# Exploring an antibody interface with 50S ribosomal protein L7/L12

The target was 50S ribosomal protein L7/L12 from Bombilactobacillus: MNKQQILNLLGLAYKAHCVISGQDLVLKSLKQRQVEFVFLASDLSTTFLKKITSILDQYQVSFTTDFSQAELSQAIGRLRKTIAITDQGFAKRFKELTMIN

The starting antibody Fv, numbered sequentially along each chain, was: VH: QVQLVQSGAEVKKPGASVKVSCKGSGYIFGLYLTHWVRQAPGQRLEWIGEILDPDIFQKYNQKFKGRVTLTVDISASTAYMELSSLRSEDTAVYYCARGPSDPSIRALGIWGQGTLVTVSS VL: DVVMTQSPLSLPVTPGEPASISCRSSQSLVNIDGDILLNWYLQKPGQSPQLLIYGASNRASGVPDRFSGSGSGTDFTLKISRVEAEDVGVYYCMQNLQRPYTFGQGTKVEIK

Predicted complex (target, then binder):
Amino acid sequence: MNKQQILNLLGLAYKAHCVISGQDLVLKSLKQRQVEFVFLASDLSTTFLKKITSILDQYQVSFTTDFSQAELSQAIGRLRKTIAITDQGFAKRFKELTMIN
Amino acid sequence: QVQLVQSGAEVKKPGASVKVSCKGSGYIFGLYLTHWVRQAPGQRLEWIGEILDPDIFQKYNQKFKGRVTLTVDISASTAYMELSSLRSEDTAVYYCARGPSDPSIRALGIWGQGTLVTVSS
Amino acid sequence: DVVMTQSPLSLPVTPGEPASISCRSSQSLVNIDGDILLNWYLQKPGQSPQLLIYGASNRASGVPDRFSGSGSGTDFTLKISRVEAEDVGVYYCMQNLQRPYTFGQGTKVEIK
């Protein structure tokens, strides 16, 4: 897994308006079936990680916890801990890149 | 220095197709979306579409549905726009563009020089 | 499609005087993160468009501070505090909130 390659692709998804971010909005969008893949910052609280990953599993949405908040925020140019991908093409590519490792 | 250099002017008859190229230099091509925008004489700018890679992400203005195809050749750092079933109203300058280097900016920061496509009967 | 409407469409100016261009969108250009997806471009005679302002109010790199942008929601303004001869051309607002991305009609600024 090349972390920089994944982060570069995240930045492109953001510029292409294929990103929803923020914990409450991501949860709302997940319940509306608008979410295809999720980045969860590795340094989120254990309590929130358990809650959100349980919900993601319920909706059968893939996710990764391989990136810190700092890495995610740098990739999209704003401070974010939770980032949802809404585009199937980007999401498929993220699944391919993160599932190998 | 970041540059987008487009192919030269073209003259076409109605019903033909045209393929405009846009070669990027001075940056890693696959790290940027390429947009296509056109401008008919005396008219406003009109967004045609955007592409990263046809297998990952591409979007088109539905006005051109079925007539426009965007492709890329990442190894050649070149994007292509093909417009088929040309009409006289497709006469325009066609531009490629990409975003600024700053990842936080959503805008068309760097533009090619434009390619005049003339459709005449 | 989001309709972008500029006024005036033609703006003759005297060098050294201020200029103001209005842009209105048919719907709000504020996204769910609070970002404003409104940009301004200048197309000088015989040239490709160049980015002036992004996010309604932020100057692009290399753009002089006599250019300023303001507005939110549906009403936006580009101001030039003191027009110079090099500022002639057509100014476009553009929204990139909703596809297809759309431009205003353009405002032709010329020296009178």

All structures and binding effects here were computed rather than measured, so they may be mistaken.

## CDR-H3 beside target K15 and I76

The first mutant changed S to F at position 104 of VH, and predicted affinity rose. The serine had rested against target G77, while the phenylalanine also reached I76. That extra hydrophobic contact may have outweighed the loss of hydrogen bonds from VH P100 and D102 to target K15, and from VH R106 to the backbone of target Y14. This mutant became the incumbent, the best design so far and the base for further changes.

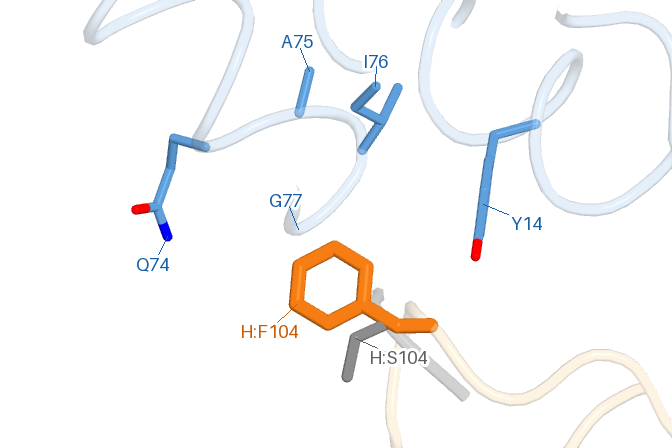
S to F at VH position 104 near target I76 and G77, with the old side chain gray, the new one orange and target residues blue. Only one of the repeated predictions is pictured each time, with dashes for its possible hydrogen bonds; a bond that most other predictions lack is treated as absent in the text.

Next, VH took P to S at position 100, F to G at position 104 and I to V at position 105, and the mutant outperformed the incumbent in silico. G104 traded the ring's packing for a backbone-to-backbone hydrogen bond with target I76. S100 made a backbone hydrogen bond to target K15, which V105 only grazed. VH D102 regained its bond to K15, and VH R106 bonded to the backbone of target Y14 and K15, although VH K59 lost its salt bridge to target D87. A more flexible loop may have settled better, but no single change could be credited. All three were carried forward.

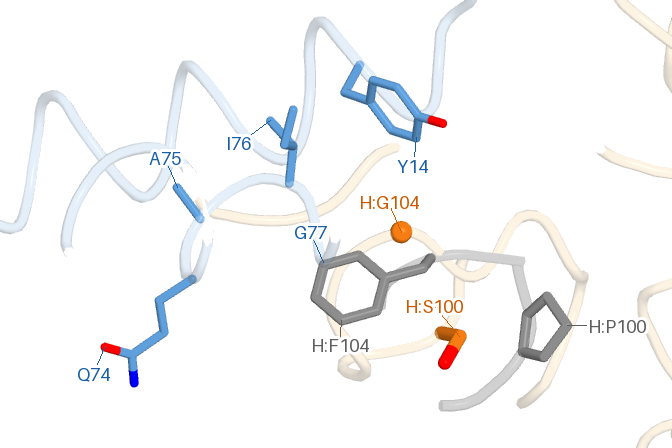
F to G at VH position 104 and P to S at VH position 100, with target Y14, I76 and G77.

## CDR-H2 and its neighboring loops

With F to W at position 57 and V to Q at position 105, both in VH, predicted affinity fell sharply. F57 had nestled among target A16, C18, D87 and F90. Tryptophan may have been too large there, but the mutant could not be placed reliably on the target, leaving no contacts to check.

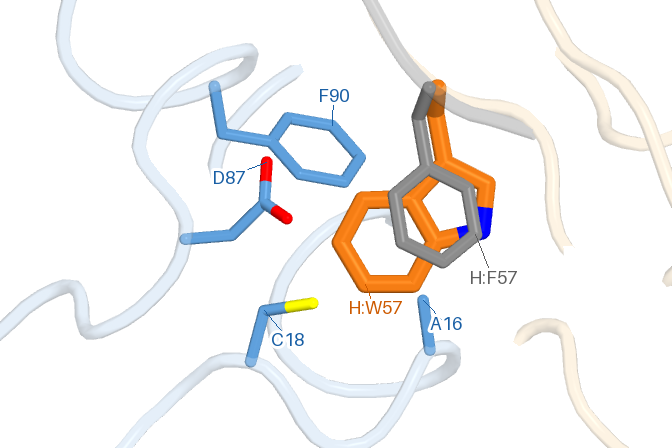
F to W at VH position 57, overlaid on the incumbent's pose, with target A16, C18, D87 and F90.

Pairing S to P at position 100 of VH with N to D at position 96 of VL was predicted to diminish binding. Both positions kept their backbone hydrogen bonds, to target K15 and H17 respectively, while VH G104 lost its bond to target I76. Either proline's stiffness or the new negative charge could have been responsible.

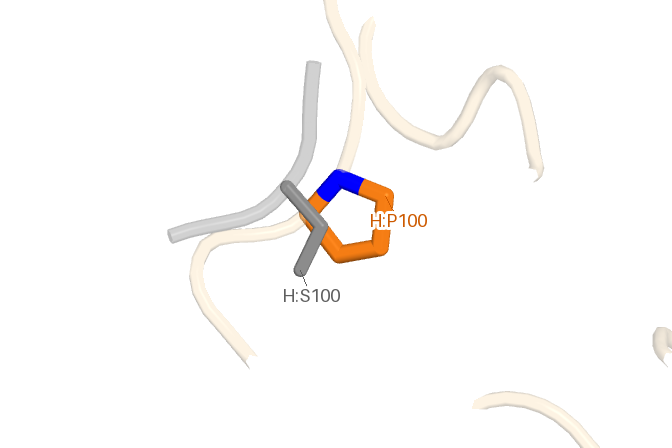
S to P at VH position 100, with no target residue near enough to draw.

A mutant carrying L to N at position 52 and S to N at position 101, both in VH, underperformed badly in silico. L52 had lain against target L12 and F90, and the asparagine kept only L12. Position 101 brushed target K15 before and after. Putting a polar amide on a hydrophobic patch seemed the likelier cause, though the changes were not separated.

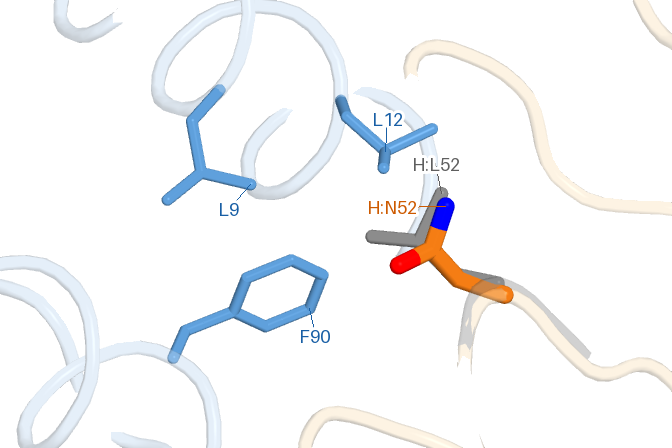
L to N at VH position 52, with target L9, L12 and F90.

## The VL loops and target H17, R78 and R80

Three arginines arrived together: Y to R at position 32 of VH, D to R at position 33 of VL and Y to R at position 101 of VL. Predicted affinity was far lower, and no dependable model of the complex emerged. In the incumbent, VH Y32 had skimmed target L12, VL D33 had formed a salt bridge with target R80, and VL Y101 had leaned on target H17. Added positive charge facing a basic surface plausibly caused repulsion.

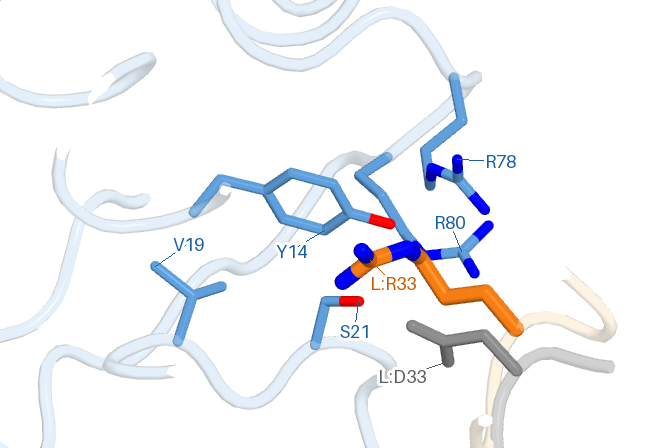
D to R at VL position 33, overlaid on the incumbent's pose, with target Y14, R78 and R80.

The combination of I to V at position 56 of VH, D to T at position 35 of VL and Y to R at position 101 of VL was expected to hurt. The shorter valine held target F90 but lost R93. Threonine gave up the aspartate's hydrogen bond to target Y14 and salt bridge to R78, and the arginine hardly met target H17. VL D33 also lost its bridge to target R80. Each change removed something, so the cost may have been shared.

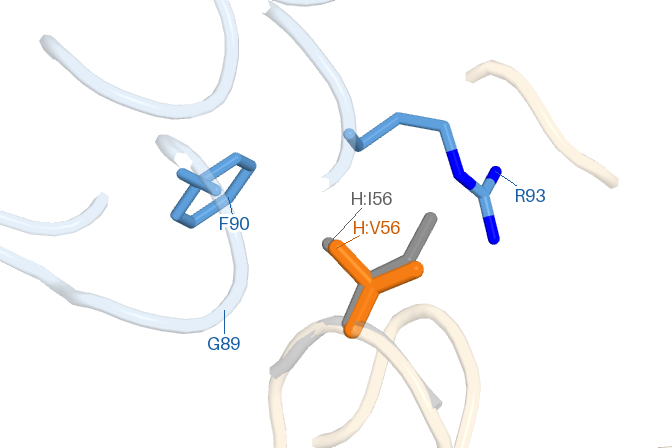
I to V at VH position 56, with target G89, F90 and R93.

Changing S to P at position 100 and R to K at position 106 of VH, plus L to F at position 97 of VL, sent predicted affinity steeply down. The lysine still lay along target Y14, K15 and H17, but it hydrogen-bonded to H17 instead of the Y14 and K15 backbone. VH P100 kept the bond to K15, and VL F97 found no lasting contact. Arginine's broad guanidinium group can engage neighboring carbonyls at once, which lysine may have been unable to imitate.

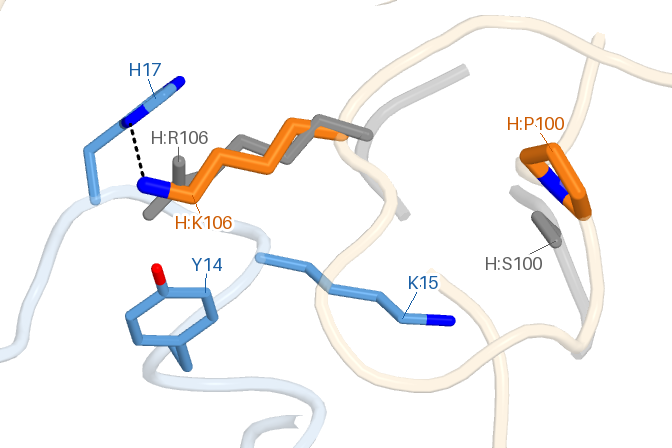
R to K at VH position 106 and S to P at VH position 100, with target Y14, K15 and H17.

## Around target A16 and H17

After L to G at position 33 of VH and R to K at position 99 of VL, predicted affinity was much lower. The lysine preserved the hydrogen bond to the backbone of target A16. Glycine, lacking a side chain, lost the leucine's contact with A16 and only skirted target L12. CDR-H3 also lost bonds to the backbone of target I76 and K15, so a gap at VH position 33 may have unsettled its surroundings.

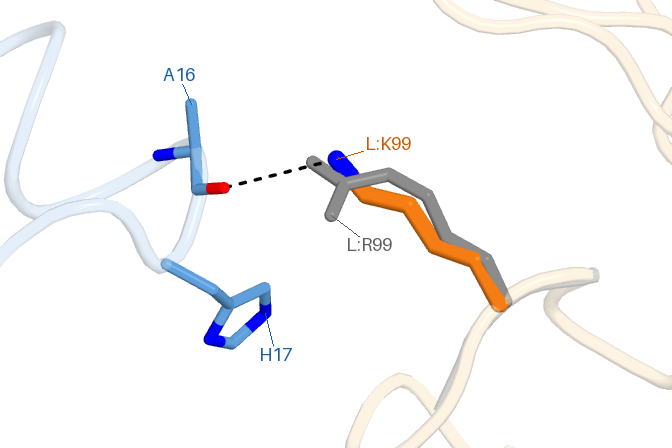
R to K at VL position 99, with target A16 and H17.

In VH, L to F at position 33, F to Y at position 57 and S to G at position 101 together left predicted affinity about level. F33 reached target L12 and F90 as well as A16. Y57 kept target A16, C18 and F90 but dropped D87, and G101 remained at the fringe of target K15. VL Y101 slipped off target H17. Gains and losses may have cancelled, and the incumbent stayed.

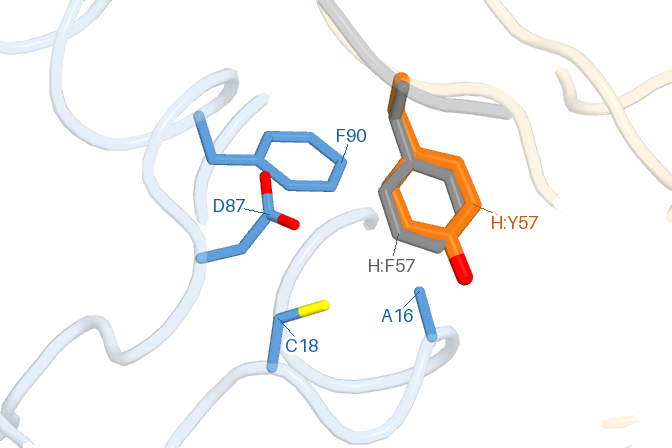
F to Y at VH position 57, with target A16, C18, D87 and F90.

Another mutant joined G to S at position 104 of VH with N to S at position 96 and Y to L at position 101 of VL. It was predicted to diminish binding greatly. VH S104 lacked the backbone bond to target I76, VL S96 lost the bond to target H17, and VL L101 no longer rested on that histidine. VH S100 and D102 also let go of target K15. A restored salt bridge between VH K59 and target D87 apparently could not offset such broad losses.

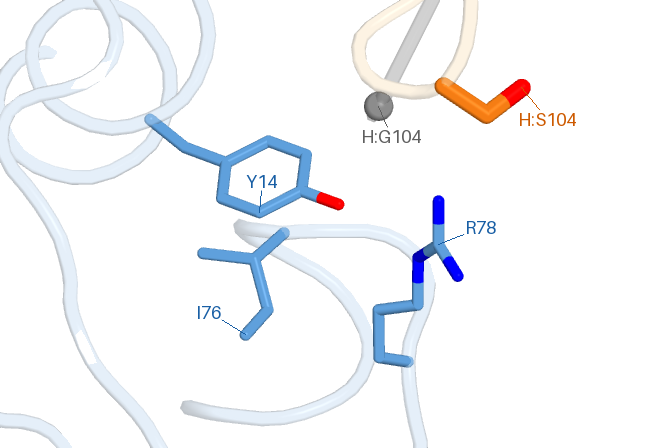
G to S at VH position 104, with target Y14, I76 and R78.

On its own, L to Y at position 37 of VL underperformed in silico. Both side chains sat against target H17, but the mutant lost the VL D33 salt bridge to target R80 and the VH G104 bond to target I76. The larger ring may have nudged nearby loops without gaining a new partner.

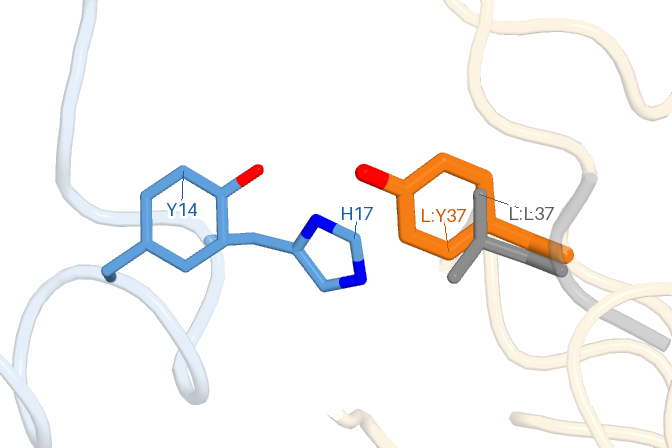
L to Y at VL position 37, with target Y14 and H17.

Combining F to W at position 57 and R to Q at position 106 of VH with D to Y at position 35 of VL was expected to hurt severely. The modelled placement was too uncertain to interpret. The original residues had gripped the target's F90 patch, its Y14 and K15 backbone, and its R78, respectively, so several anchors were probably disturbed at once.

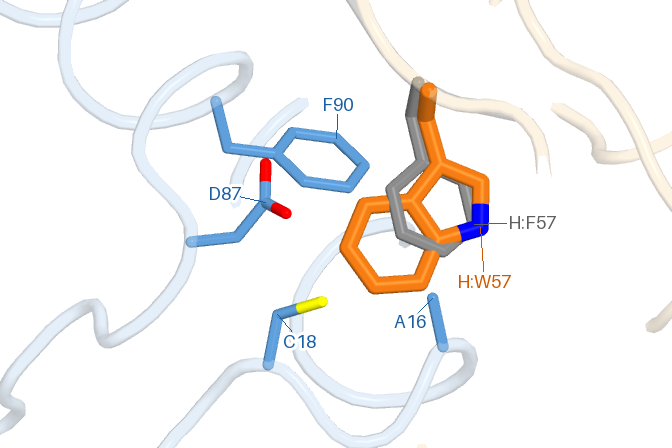
F to W at VH position 57, superimposed on the incumbent's pose beside target A16, C18, D87 and F90.

The lone change of L to W at position 33 of VH made predicted affinity plunge, and no trustworthy binding geometry was found. Leucine had touched target A16. Since phenylalanine had been tolerated here and glycine had fared poorly, each alongside other changes, the site appeared to suit a hydrophobic side chain smaller than tryptophan.

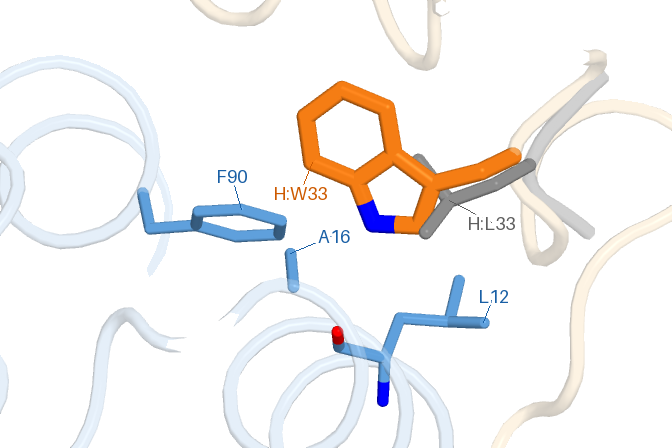
L to W at VH position 33, overlaid on the incumbent's pose, with target L12, A16 and F90.

## The CDR-H3 tip and the interface rim

Changing P to V at position 103 of VH made little difference to predicted affinity. Proline had hovered near target K15 and the stretch from Q74 to G77, whereas valine settled onto I76. VL D33 gained a salt bridge to target R78, but VH G104 lost its backbone bond. The trade looked even, and the change was not kept.

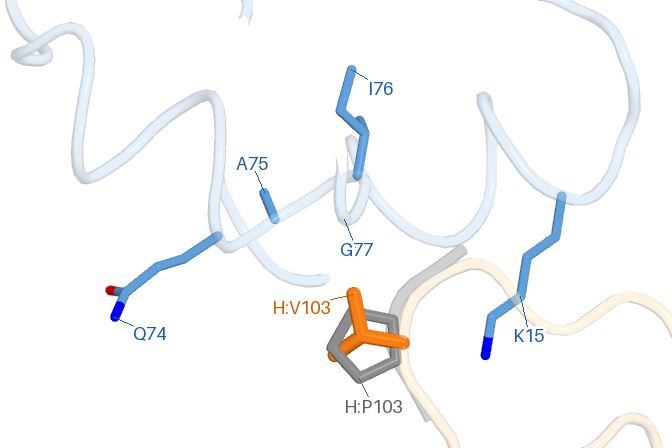
P to V at VH position 103, with target K15 and Q74 through G77.

With Y to F at position 32 and P to E at position 103 of VH, the mutant underperformed heavily in silico. F32 stayed marginal to target L12, and E103 only grazed target K15, Q74, A75 and G77. The shifts elsewhere matched those of the preceding valine mutant, so the contacts did not explain the drop.

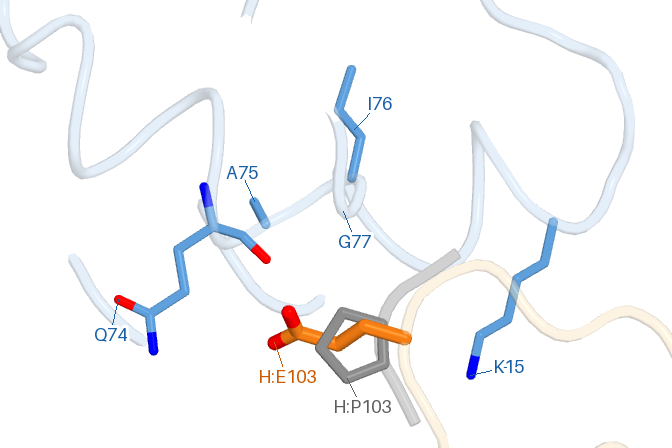
P to E at VH position 103, with target K15 and Q74 through G77.

The pair of L to H at position 31 of VH and I to R at position 32 of VL was predicted to boost binding. Histidine pressed against target N8, which leucine had only brushed. Arginine kept the isoleucine's contact with target L25, while VH L33 lost its contact with target A16. Polar side chains may have suited these edge positions by packing while still facing water, though neither change was tested alone. This mutant became the incumbent.

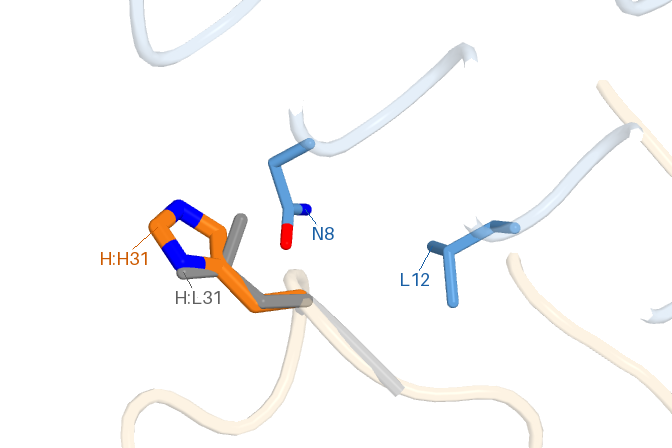
L to H at VH position 31, with target N8 and L12.

From there, G to V at position 104 of VH lowered predicted affinity. In this incumbent, the glycine made only light contact with target Y14, K15 and I76 through R78. Valine sat against G77, but VH R106 lost its bond to the backbone of target K15. Bulk alone was an unlikely cause, since phenylalanine had earlier beaten serine here. Valine's branching close to the backbone may instead have constrained the loop.

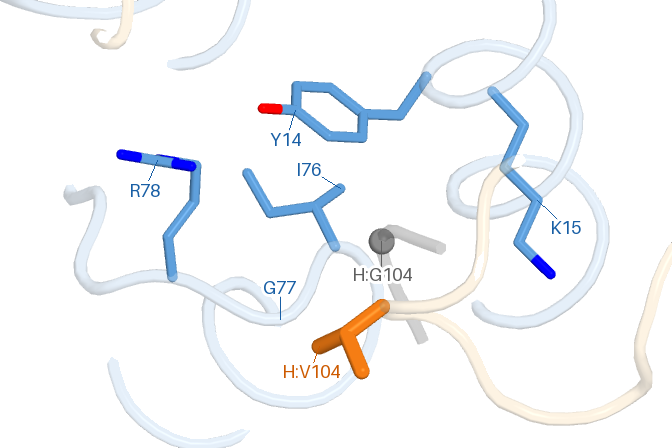
G to V at VH position 104, with target Y14, K15, I76, G77 and R78.

## The whole interface

The best design carried P to S at position 100, S to G at position 104, I to V at position 105 and L to H at position 31 in VH, plus I to R at position 32 in VL. It far outperformed the starting antibody in silico, with a confidently modelled interface.

Its sequence was: VH: QVQLVQSGAEVKKPGASVKVSCKGSGYIFGHYLTHWVRQAPGQRLEWIGEILDPDIFQKYNQKFKGRVTLTVDISASTAYMELSSLRSEDTAVYYCARGSSDPGVRALGIWGQGTLVTVSS VL: DVVMTQSPLSLPVTPGEPASISCRSSQSLVNRDGDILLNWYLQKPGQSPQLLIYGASNRASGVPDRFSGSGSGTDFTLKISRVEAEDVGVYYCMQNLQRPYTFGQGTKVEIK

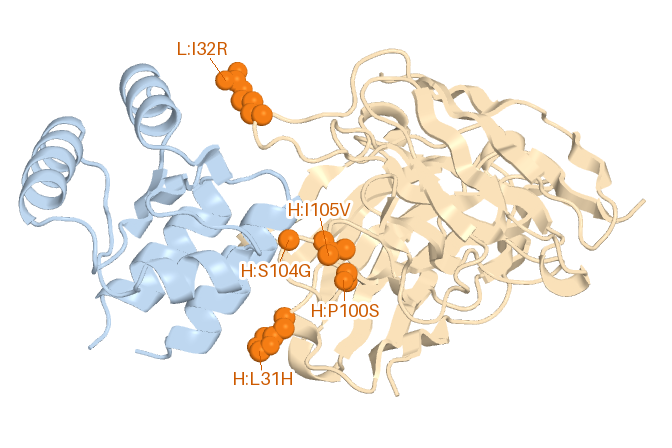
The final complex, with the target pale blue, the binder pale orange and side chains that differ from the start as orange spheres.

The predictions favored a binder that surrounded the target's Y14 to H17 stretch. That meant arginine at VH position 106 for the target's backbone, plus hydrogen bonds from VH S100 and D102 to target K15, VL R99 to A16 and VL N96 to H17. VL L37 and Y101 packed around that histidine. On one side, hydrophobic VH L52, I56 and F57 covered the target's F90 patch. On the other, acidic VL D33 and D35 paired with target R80 and R78. Glycine at VH position 104 and the polar rim pair of VH H31 and VL R32 completed the preferred set.

Single changes argued against tryptophan at VH position 33, valine at VH position 104 and tyrosine at VL position 37. Less directly, the combined mutants suggested avoiding tryptophan at VH position 57, a polar residue at VH position 52, glycine at VH position 33, and replacement of VH R106, VL Y101 or either VL aspartate facing the target's arginines.